A nanobody against a GNAT family acetyltransferase

The surface this nanobody covers takes in one face of a helix, several strands, and loops bearing acidic side chains. It belongs to the target, a GNAT family acetyltransferase from Pseudomonadota. All structures and binding outcomes here are a model's predictions, and none comes from an assay.

Target sequence: MPELTDPLKALLSFQHALQNRMVVPRPGELDPSVLVYADRPAGEPRFTYVRLEGLKVAALVNFTPSDPFEPGIPCYGIGYAVHQNFRGQGRAQSLVKAAIAELRNGLARNGIPIFHIEAIVGADNIASQHVAAATLSPDAKPGTDQYSGVPIFQYVRKIEPR

Starting nanobody: QVQLVESGGGLVQAGGSLRLSCAASRRISSFYFMAWFRQAPGKEREFVAKIIMSSGKLTYGDSVKGRFTISRDKGKNTVYLQMDSLKPEDTAVYYCAAKAGRGFGGPLDYLDYWGQGTQVTVSS

Here is the predicted structure of the unmutated complex.
Amino acid sequence: MPELTDPLKALLSFQHALQNRMVVPRPGELDPSVLVYADRPAGEPRFTYVRLEGLKVAALVNFTPSDPFEPGIPCYGIGYAVHQNFRGQGRAQSLVKAAIAELRNGLARNGIPIFHIEAIVGADNIASQHVAAATLSPDAKPGTDQYSGVPIFQYVRKIEPR
Amino acid sequence: QVQLVESGGGLVQAGGSLRLSCAASRRISSFYFMAWFRQAPGKEREFVAKIIMSSGKLTYGDSVKGRFTISRDKGKNTVYLQMDSLKPEDTAVYYCAAKAGRGFGGPLDYLDYWGQGTQVTVSS
């Protein structure tokens, strides 16, 4: 049965890459405690934001391009995870808010002042649903992911200039 | 379990053409996208081409744009890479890959499924 890609897998992979110096993230412009890494894994930009506790990646947020809702307005799919040893302290919500601010700042500098953020969250993932509701939109749209067939909730937020 | 099987690789003279095929064990319309990557000896794996299954949107790496064409045939459950105007620099193992659904991997595991690869060798 097809499945959604798991953002925790991205966190653990980033931890490995960081430990082996395969990635060299930079401090965020708005919040230096957020480390930022950009790459192009399938020809399109991906933006990754992490916070560390010591040398460990405690939380990760990433953005990858998704199908647009409106012509000319880019859409980024968001994924987020908190390492199991660091859960229960609001780290996902905190990092998502900081990552959106950093992304807005960076995209605006590059001529993209307006964009959407989309979260596709499994219907059985209550914790992630709460984070998406608090950071993106209180209006969850129920559905089925057309690629995996898994029941999901969709959260969409339009980001505009301040 | 998903299997991706590449075929159509081989030896070709510079300026020639090859067509690679990637047959999937699962309906290709059920993937978010399928892609081709390549890896030359001693080099990092390089993105070649991508097709979004729902929209048909195509993306190409800069080094192959204008020379390579990715396409699909849903009836044959296959994705193709037409490679024209081949150069010795195109010599590599070519891999088919797929992303099952929307979601995200890390730097080392972005795609969900990979084929075993097929060798393309372009002689000067």

Residues are numbered sequentially along each chain, without an antibody numbering scheme. Every edit is in the binder, and each variant is built on and compared with the incumbent, the best design so far.

Problem. Ser29 in CDR1 makes no lasting contact with the target. What does p.Ser29Asp do?

Solution. It is predicted to improve binding, and the variant becomes the incumbent. Asp29 also stays clear of the target, so contacts do not explain the gain.

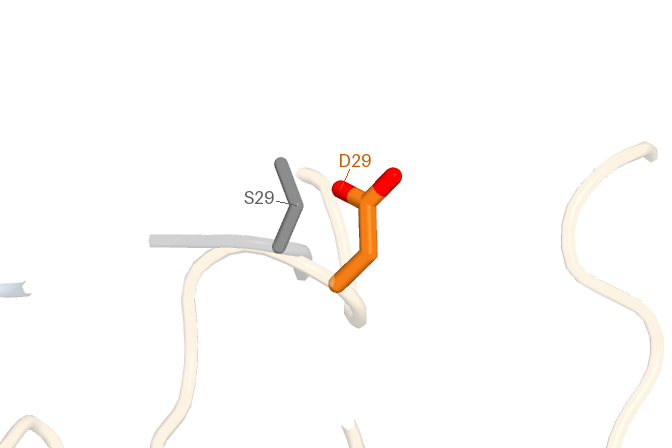
The p.Ser29Asp site, with no target residue near enough to draw; close-ups show old side chains in gray, new ones in orange and target residues in blue. Here and below, any dashes link polar atoms that lie close in one sampled model; the description keeps to bonds found in a majority of the models.

Problem. Gly103 in CDR3 grazes the target's Thr5 and Thr64. How does p.Gly103Lys fare?

Solution. Predicted binding is far weaker, and the incumbent stays. The model cannot place this variant with confidence. The loop may need glycine's small size or backbone freedom here.

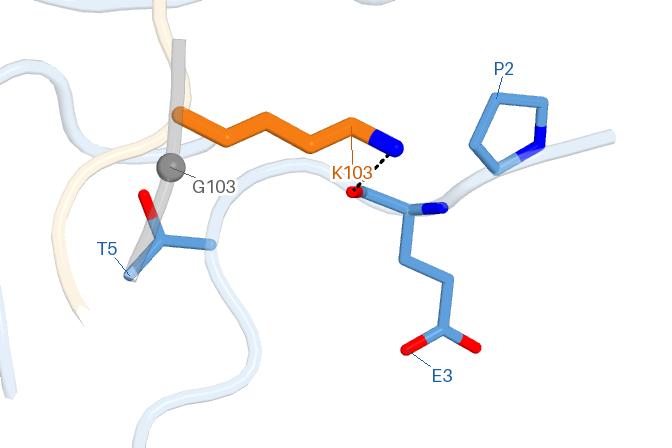
The p.Gly103Lys edit with target residues Pro2, Glu3 and Thr5.

Problem. In CDR3, Arg102 forms a salt bridge with the target's Glu118, hydrogen-bonds to its Ser66 and rests on its Tyr147. The backbone of Gly105 bonds to the target's Arg46. What follows from p.Arg102Leu with p.Gly105Asp?

Solution. The pair is far inferior by the score and is dropped, with no reliable pose emerging. Leucine cannot form the salt bridge, and aspartate may strain the loop, but their shares cannot be separated.

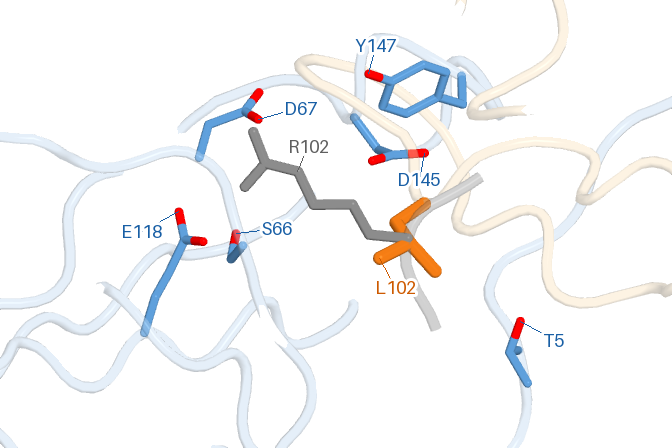
The p.Arg102Leu edit, laid onto the earlier design's pose, with target residues including Ser66, Glu118 and Tyr147.

Problem. Lys50 in CDR2 lies against the target's Ala42, bonds to its backbone, and pairs with the target's Glu44. What is the effect of p.Lys50Ile?

Solution. The edit is predicted to impair binding severely, so Lys50 stays. The docking becomes uncertain. Isoleucine offers neither a charge nor a side-chain hydrogen-bond donor, which probably costs the binder an anchor on this loop.

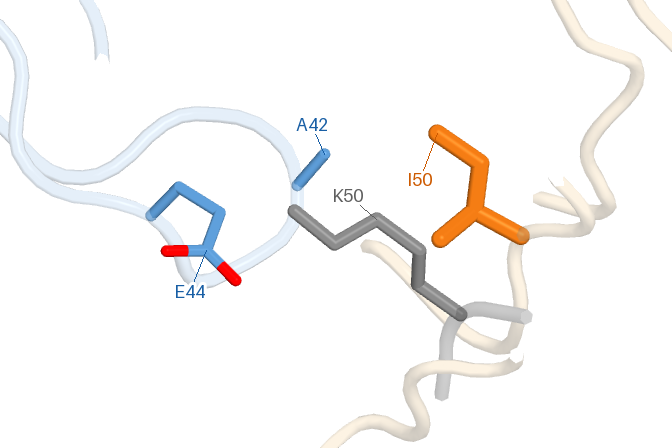
The p.Lys50Ile edit with target residues Ala42 and Glu44.

Problem. Arg102 reaches the target's Ser66, Glu118 and Tyr147, while Gly103 skims its Thr5 and Thr64. What comes of p.Arg102Tyr with p.Gly103Asn?

Solution. Predicted binding is much weaker, and neither edit is kept. No dependable arrangement is found. Losing the positive charge or losing the glycine could each be responsible, in keeping with the earlier variants at these positions.

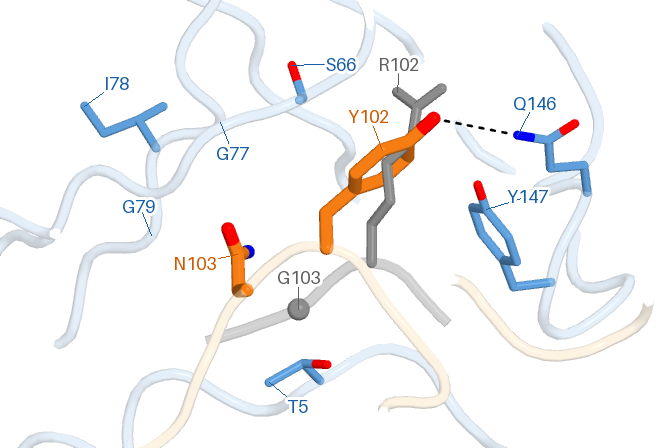
The p.Arg102Tyr and p.Gly103Asn edits with target residues including Thr5, Ser66 and Tyr147.

Problem. Phe33 in CDR1 sits against the target's Ala42. What happens with p.Phe33Arg?

Solution. The modelled interface deteriorates sharply, and the edit is discarded. The binder's placement is no longer trustworthy. A small nonpolar patch plausibly suits an aromatic ring better than a flexible, charged side chain.

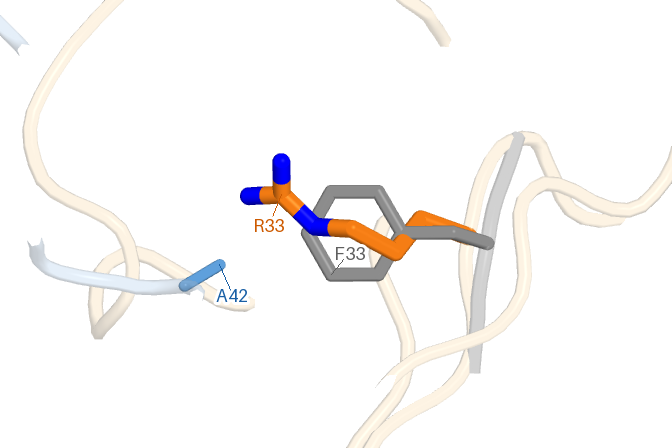
The p.Phe33Arg edit, laid onto the earlier design's pose, with target residue Ala42.

Problem. Phe31 in CDR1 brushes the target's Tyr147, and Ile52 in CDR2 has no consistent partner. How do p.Phe31Thr and p.Ile52Arg perform together?

Solution. The modelled interface improves, and both edits enter the incumbent. Thr31 still only brushes Tyr147. Arg52 forms salt bridges with the target's Glu44 and Asp67 and leans on its Ser66, while the binder's Ser54 and Ser55 gain hydrogen bonds to Asp67. Linking two acidic loops looks like the main benefit, although this variant does not isolate it.

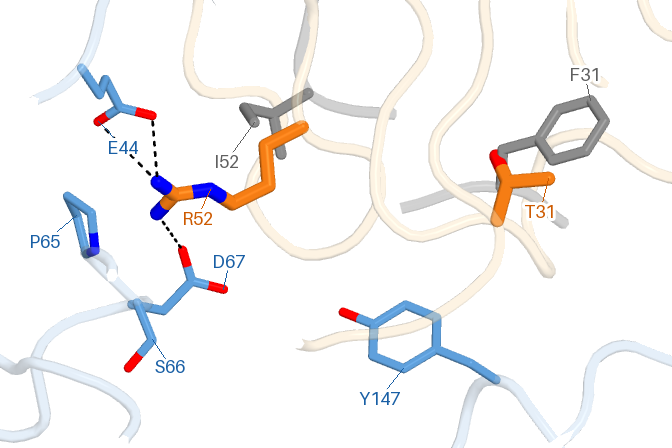
The p.Ile52Arg and p.Phe31Thr edits with target residues including Glu44, Asp67 and Tyr147.

Problem. Gly105 bonds through its backbone to the target's Arg46. What does p.Gly105Ile do?

Solution. It is predicted to weaken binding and is set aside. Ile105 has only glancing contact with the target's Ala10 and Arg46, without the hydrogen bond. The binder's Pro107 and Asp109 also lose hold of the target's Ser13, suggesting that a side chain here shifts the loop.

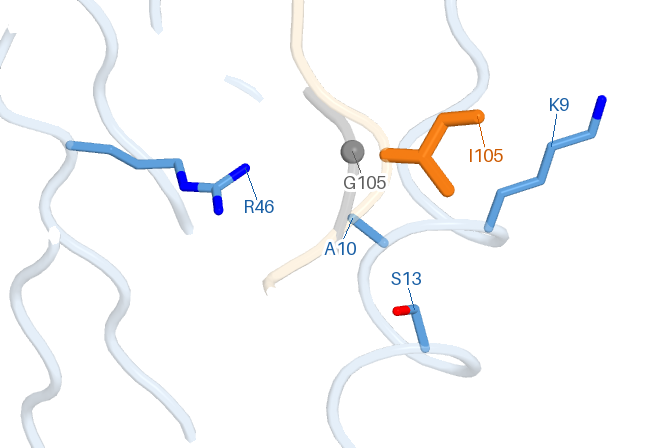
The p.Gly105Ile edit with target residues Lys9, Ala10, Ser13 and Arg46.

Problem. Tyr32 in CDR1 bonds to the backbone of the target's Pro65 and rests on its Tyr147. Arg102 now engages the target's Thr5, Glu118, Ile120 and Tyr147. What results from p.Tyr32Lys with p.Arg102Lys?

Solution. This variant is far inferior by the score, and the incumbent stands. Its pose is unresolved. Keeping a positive charge at 102 is not enough in this pair: the tyrosine ring, arginine's broad tip, or both may be needed.

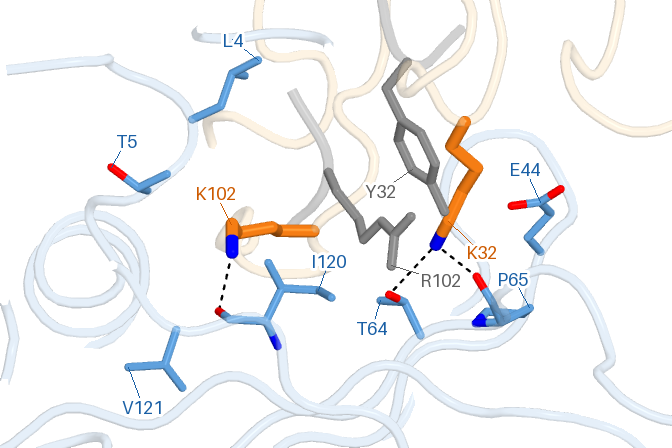
The p.Arg102Lys and p.Tyr32Lys edits with target residues including Thr5, Pro65 and Ile120.

Problem. Ser54 in CDR2 hydrogen-bonds to the target's Asp67. What is the outcome of p.Ser54Lys?

Solution. Predicted binding is about the same, so serine is retained. Lys54 lies against the target's Gln146 and Tyr147 instead, and Arg52 gains a bond to the backbone of the target's Pro65. The new contacts seem to offset the lost one.

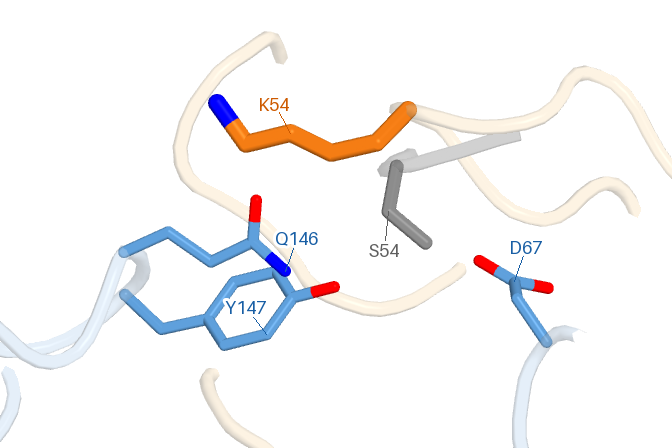
The p.Ser54Lys edit with target residues Asp67, Gln146 and Tyr147.

Problem. With Ser54 still bonded to the target's Asp67, how does p.Ser54Arg compare?

Solution. The score hardly separates it from the incumbent, which remains. Arg54 bonds to and rests on the target's Gln146. The binder's Arg52 and Gly103 gain hydrogen bonds to the target's Ser66 and Thr64 respectively, while its Leu108 leaves the target's Ala17. Position 54 apparently has alternative partners of similar worth.

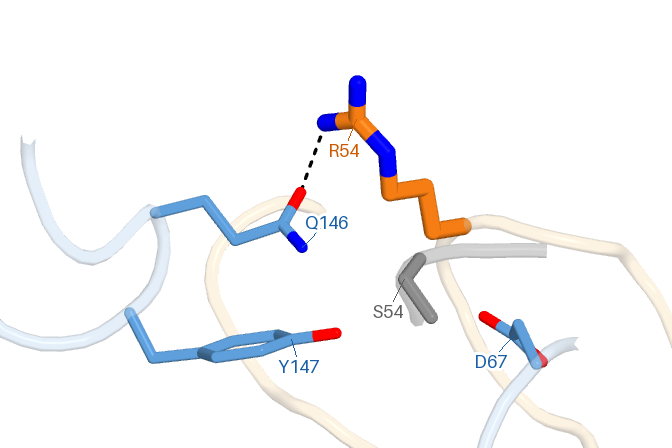
The p.Ser54Arg edit with target residues Asp67, Gln146 and Tyr147.

Problem. Met53 in CDR2 has no regular target contact, while Phe104 in CDR3 nestles against the target's Pro7, Ile78 and Gly79. What do p.Met53Trp and p.Phe104Tyr bring?

Solution. Together they are predicted to impair binding greatly and are rejected. Trp53 finds no partner, and Tyr104 only skims the target's Asn62 and Thr64. Arg102 gains a salt bridge to the target's Asp145, but CDR2 loses contacts with the target's Ser66 and Asp67. The hydroxyl may suit this largely nonpolar site poorly, or tryptophan may disturb CDR2.

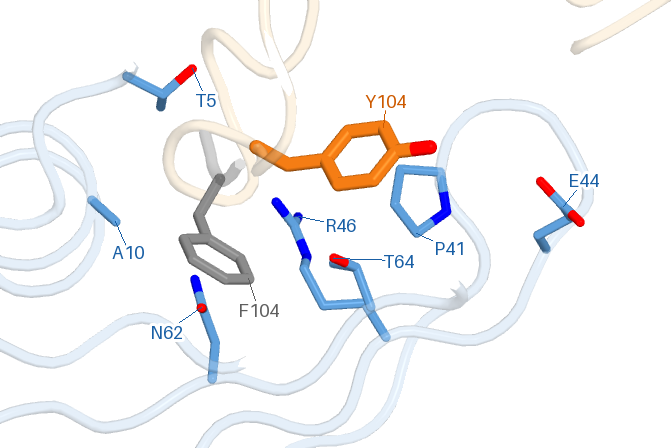
The p.Phe104Tyr edit with target residues including Arg46, Asn62 and Thr64.

Problem. Tyr32 touches the target's Pro65 and Tyr147, and Phe104 its Pro7, Ile78 and Gly79. What about p.Tyr32Thr with p.Phe104Leu?

Solution. The modelled interface deteriorates badly, and the pair goes no further. Thr32 loses touch with the target, while Leu104 settles against the target's Asn62, Thr64 and Gly79. Arg102 picks up the target's Asp145, but Arg52 and Ser55 release its Ser66 and Asp67. Since leucine still makes contact, the missing tyrosine is the likelier cause, though this is unproven.

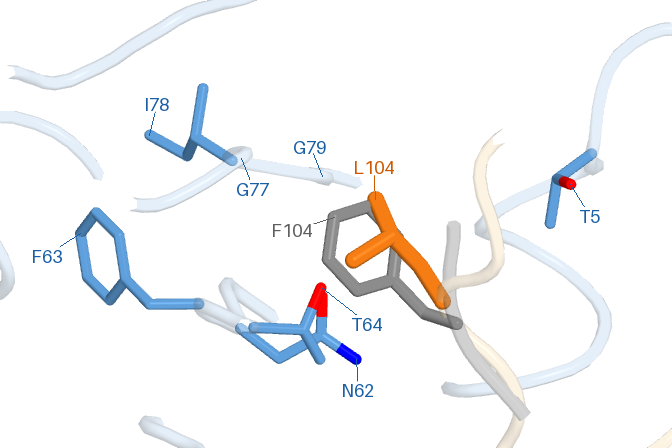
The p.Phe104Leu edit with target residues including Asn62, Thr64 and Gly79.

Problem. Pro107 in CDR3 lies on the target's Ser13, Phe14, Ala17 and Val23. What does p.Pro107Phe change?

Solution. It is predicted to strengthen binding and joins the incumbent. Phe107 keeps those partners, adds the target's Tyr37 and Arg46, and bonds through its backbone to Ser13 and Arg46. The binder's Gly105 and Asp109 give up their bonds to those two residues, while its Lys99 and Tyr110 gain bonds to the target's Thr5 and Ala42. The larger ring probably fills the space between helix and strands, and phenylalanine has the backbone NH that proline lacks.

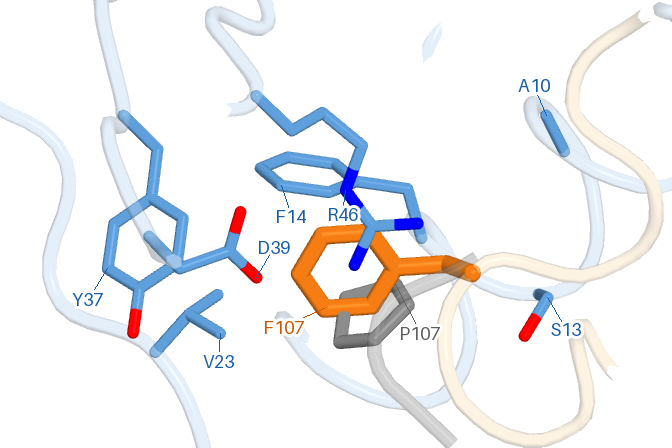
The p.Pro107Phe edit with target residues including Ser13, Phe14, Val23, Tyr37 and Arg46.

Problem. In CDR3, Ala100 just reaches the target's Tyr147, and Leu111 has no persistent target contact. How do p.Ala100Ser and p.Leu111Ile fare?

Solution. Predicted binding is essentially unchanged, and neither is adopted. Both positions remain peripheral, which may explain their tolerance of conservative edits, although Phe33 slips off the target's Ala42.

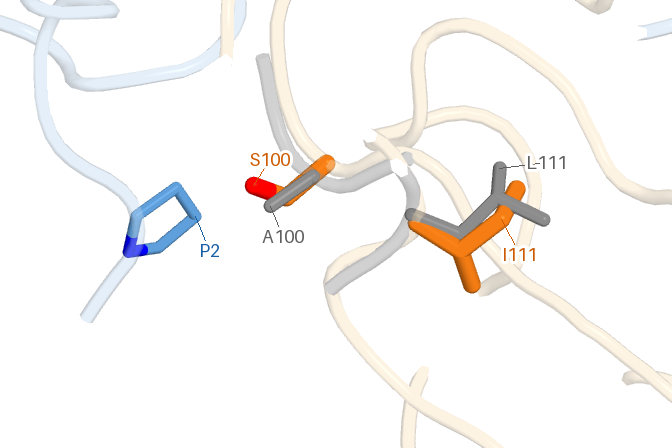
The p.Ala100Ser and p.Leu111Ile edits with target residue Pro2.

Problem. Phe33 meets the target's Ala42, and Phe104 now lies along its Asn62, Phe63, Thr64 and Gly79. What follows from p.Phe33Tyr with p.Phe104Leu?

Solution. The variant is about level by the score, so the incumbent holds. Tyr33 keeps Ala42, and Leu104 contacts the target's Pro7, Ala10, Asn62, Gly79 and Tyr80. Lys99 loses its bond to the target's Thr5. Leucine's acceptance here points further toward p.Tyr32Thr as the earlier liability, though the background now differs.

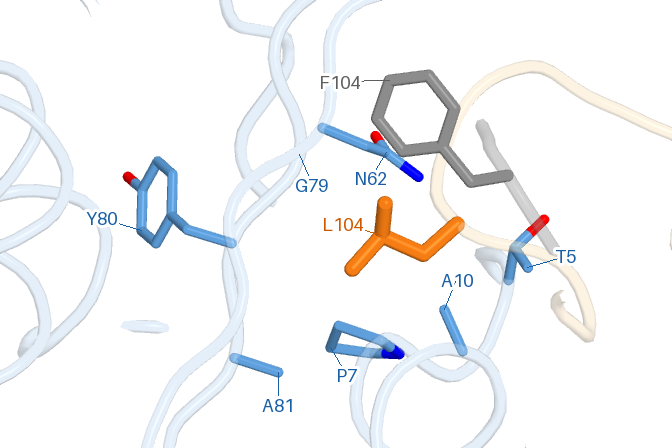
The p.Phe104Leu edit with target residues including Pro7, Ala10, Asn62, Gly79 and Tyr80.

Problem. Arg52 bridges the target's Glu44 and Asp67, bonds to the backbone of its Pro65 and leans on its Ser66. What does p.Arg52Lys do?

Solution. Predicted binding is weaker, and arginine stays. Lys52 retains only the Glu44 salt bridge, while Ser55 and Lys99 lose their bonds to the target's Asp67 and Thr5. Arginine's forked guanidinium group can probably serve both acids at once, where lysine's single amino group falls short.

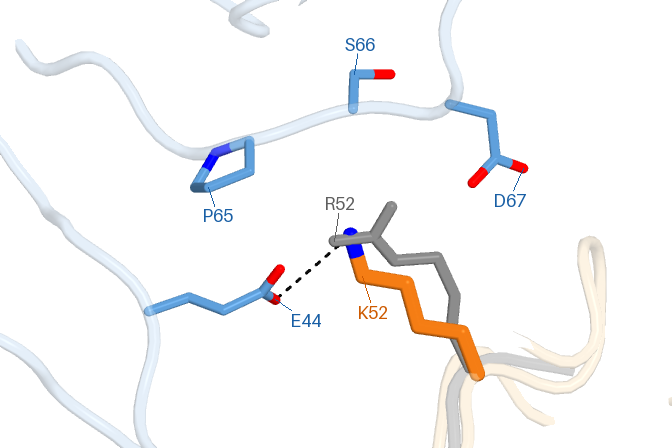
The p.Arg52Lys edit with target residues Glu44, Pro65, Ser66 and Asp67.

Problem. In CDR3, Gly101 lightly touches the target's Thr5 and Tyr147, and Gly105 its Thr5, Lys9 and Ala10. What comes of p.Gly101Leu with p.Gly105Ser?

Solution. The pair is predicted to weaken binding greatly and is not kept. Leu101 grazes the target's Ser66 and Asp67, and Ser105 its Lys9 and Ala10. Phe104 gains the target's Pro7, but Arg52, Ser55 and Lys99 lose the target's Ser66, Asp67 and Thr5 respectively. Either new side chain may reshape the loop and unsettle its neighbors.

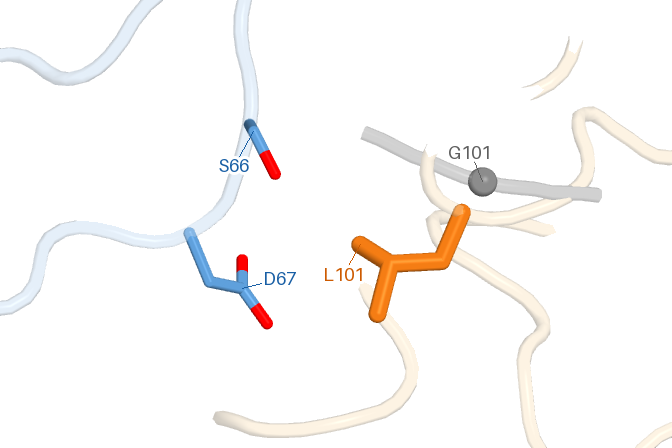
The p.Gly101Leu edit, with the old binder laid onto the new pose, beside target residues Ser66 and Asp67.

The best design overall carries p.Ser29Asp, p.Phe31Thr, p.Ile52Arg and p.Pro107Phe. It is far superior to the start by the score, and its interface is predicted with confidence.

Final nanobody: QVQLVESGGGLVQAGGSLRLSCAASRRIDSTYFMAWFRQAPGKEREFVAKIRMSSGKLTYGDSVKGRFTISRDKGKNTVYLQMDSLKPEDTAVYYCAAKAGRGFGGFLDYLDYWGQGTQVTVSS

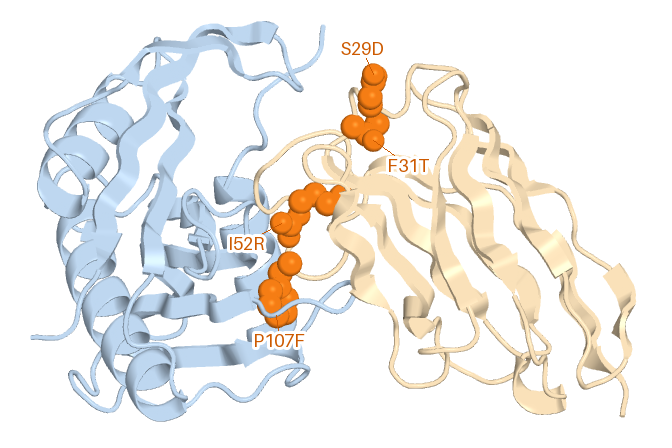
The whole final complex, with the target in pale blue, the binder in pale orange and side chains that differ from the start as orange spheres.

What does this target want from a binder? The predictions favor positive charge in CDR2 facing the target's acidic loops: Lys50 at Glu44, and arginine at 52 spanning Glu44 and Asp67. In CDR3 they favor phenylalanine at 107, between the target's helix and strands, and a nonpolar residue at 104, where leucine can be tolerated. Position 33 appears to need an aromatic ring against the target's Ala42. Tyr32 and Arg102, flanking the target's Tyr147, are best retained, although each was only changed alongside another edit. Positions 54, 100 and 111 accept the substitutions tried, without predicted gain.

The predictions disfavor removing the charge at 50, shortening Arg52 to lysine, putting arginine at 33, and adding side chains at the CDR3 glycines. That last warning rests on single edits at 103 and 105, and only on a paired edit at 101.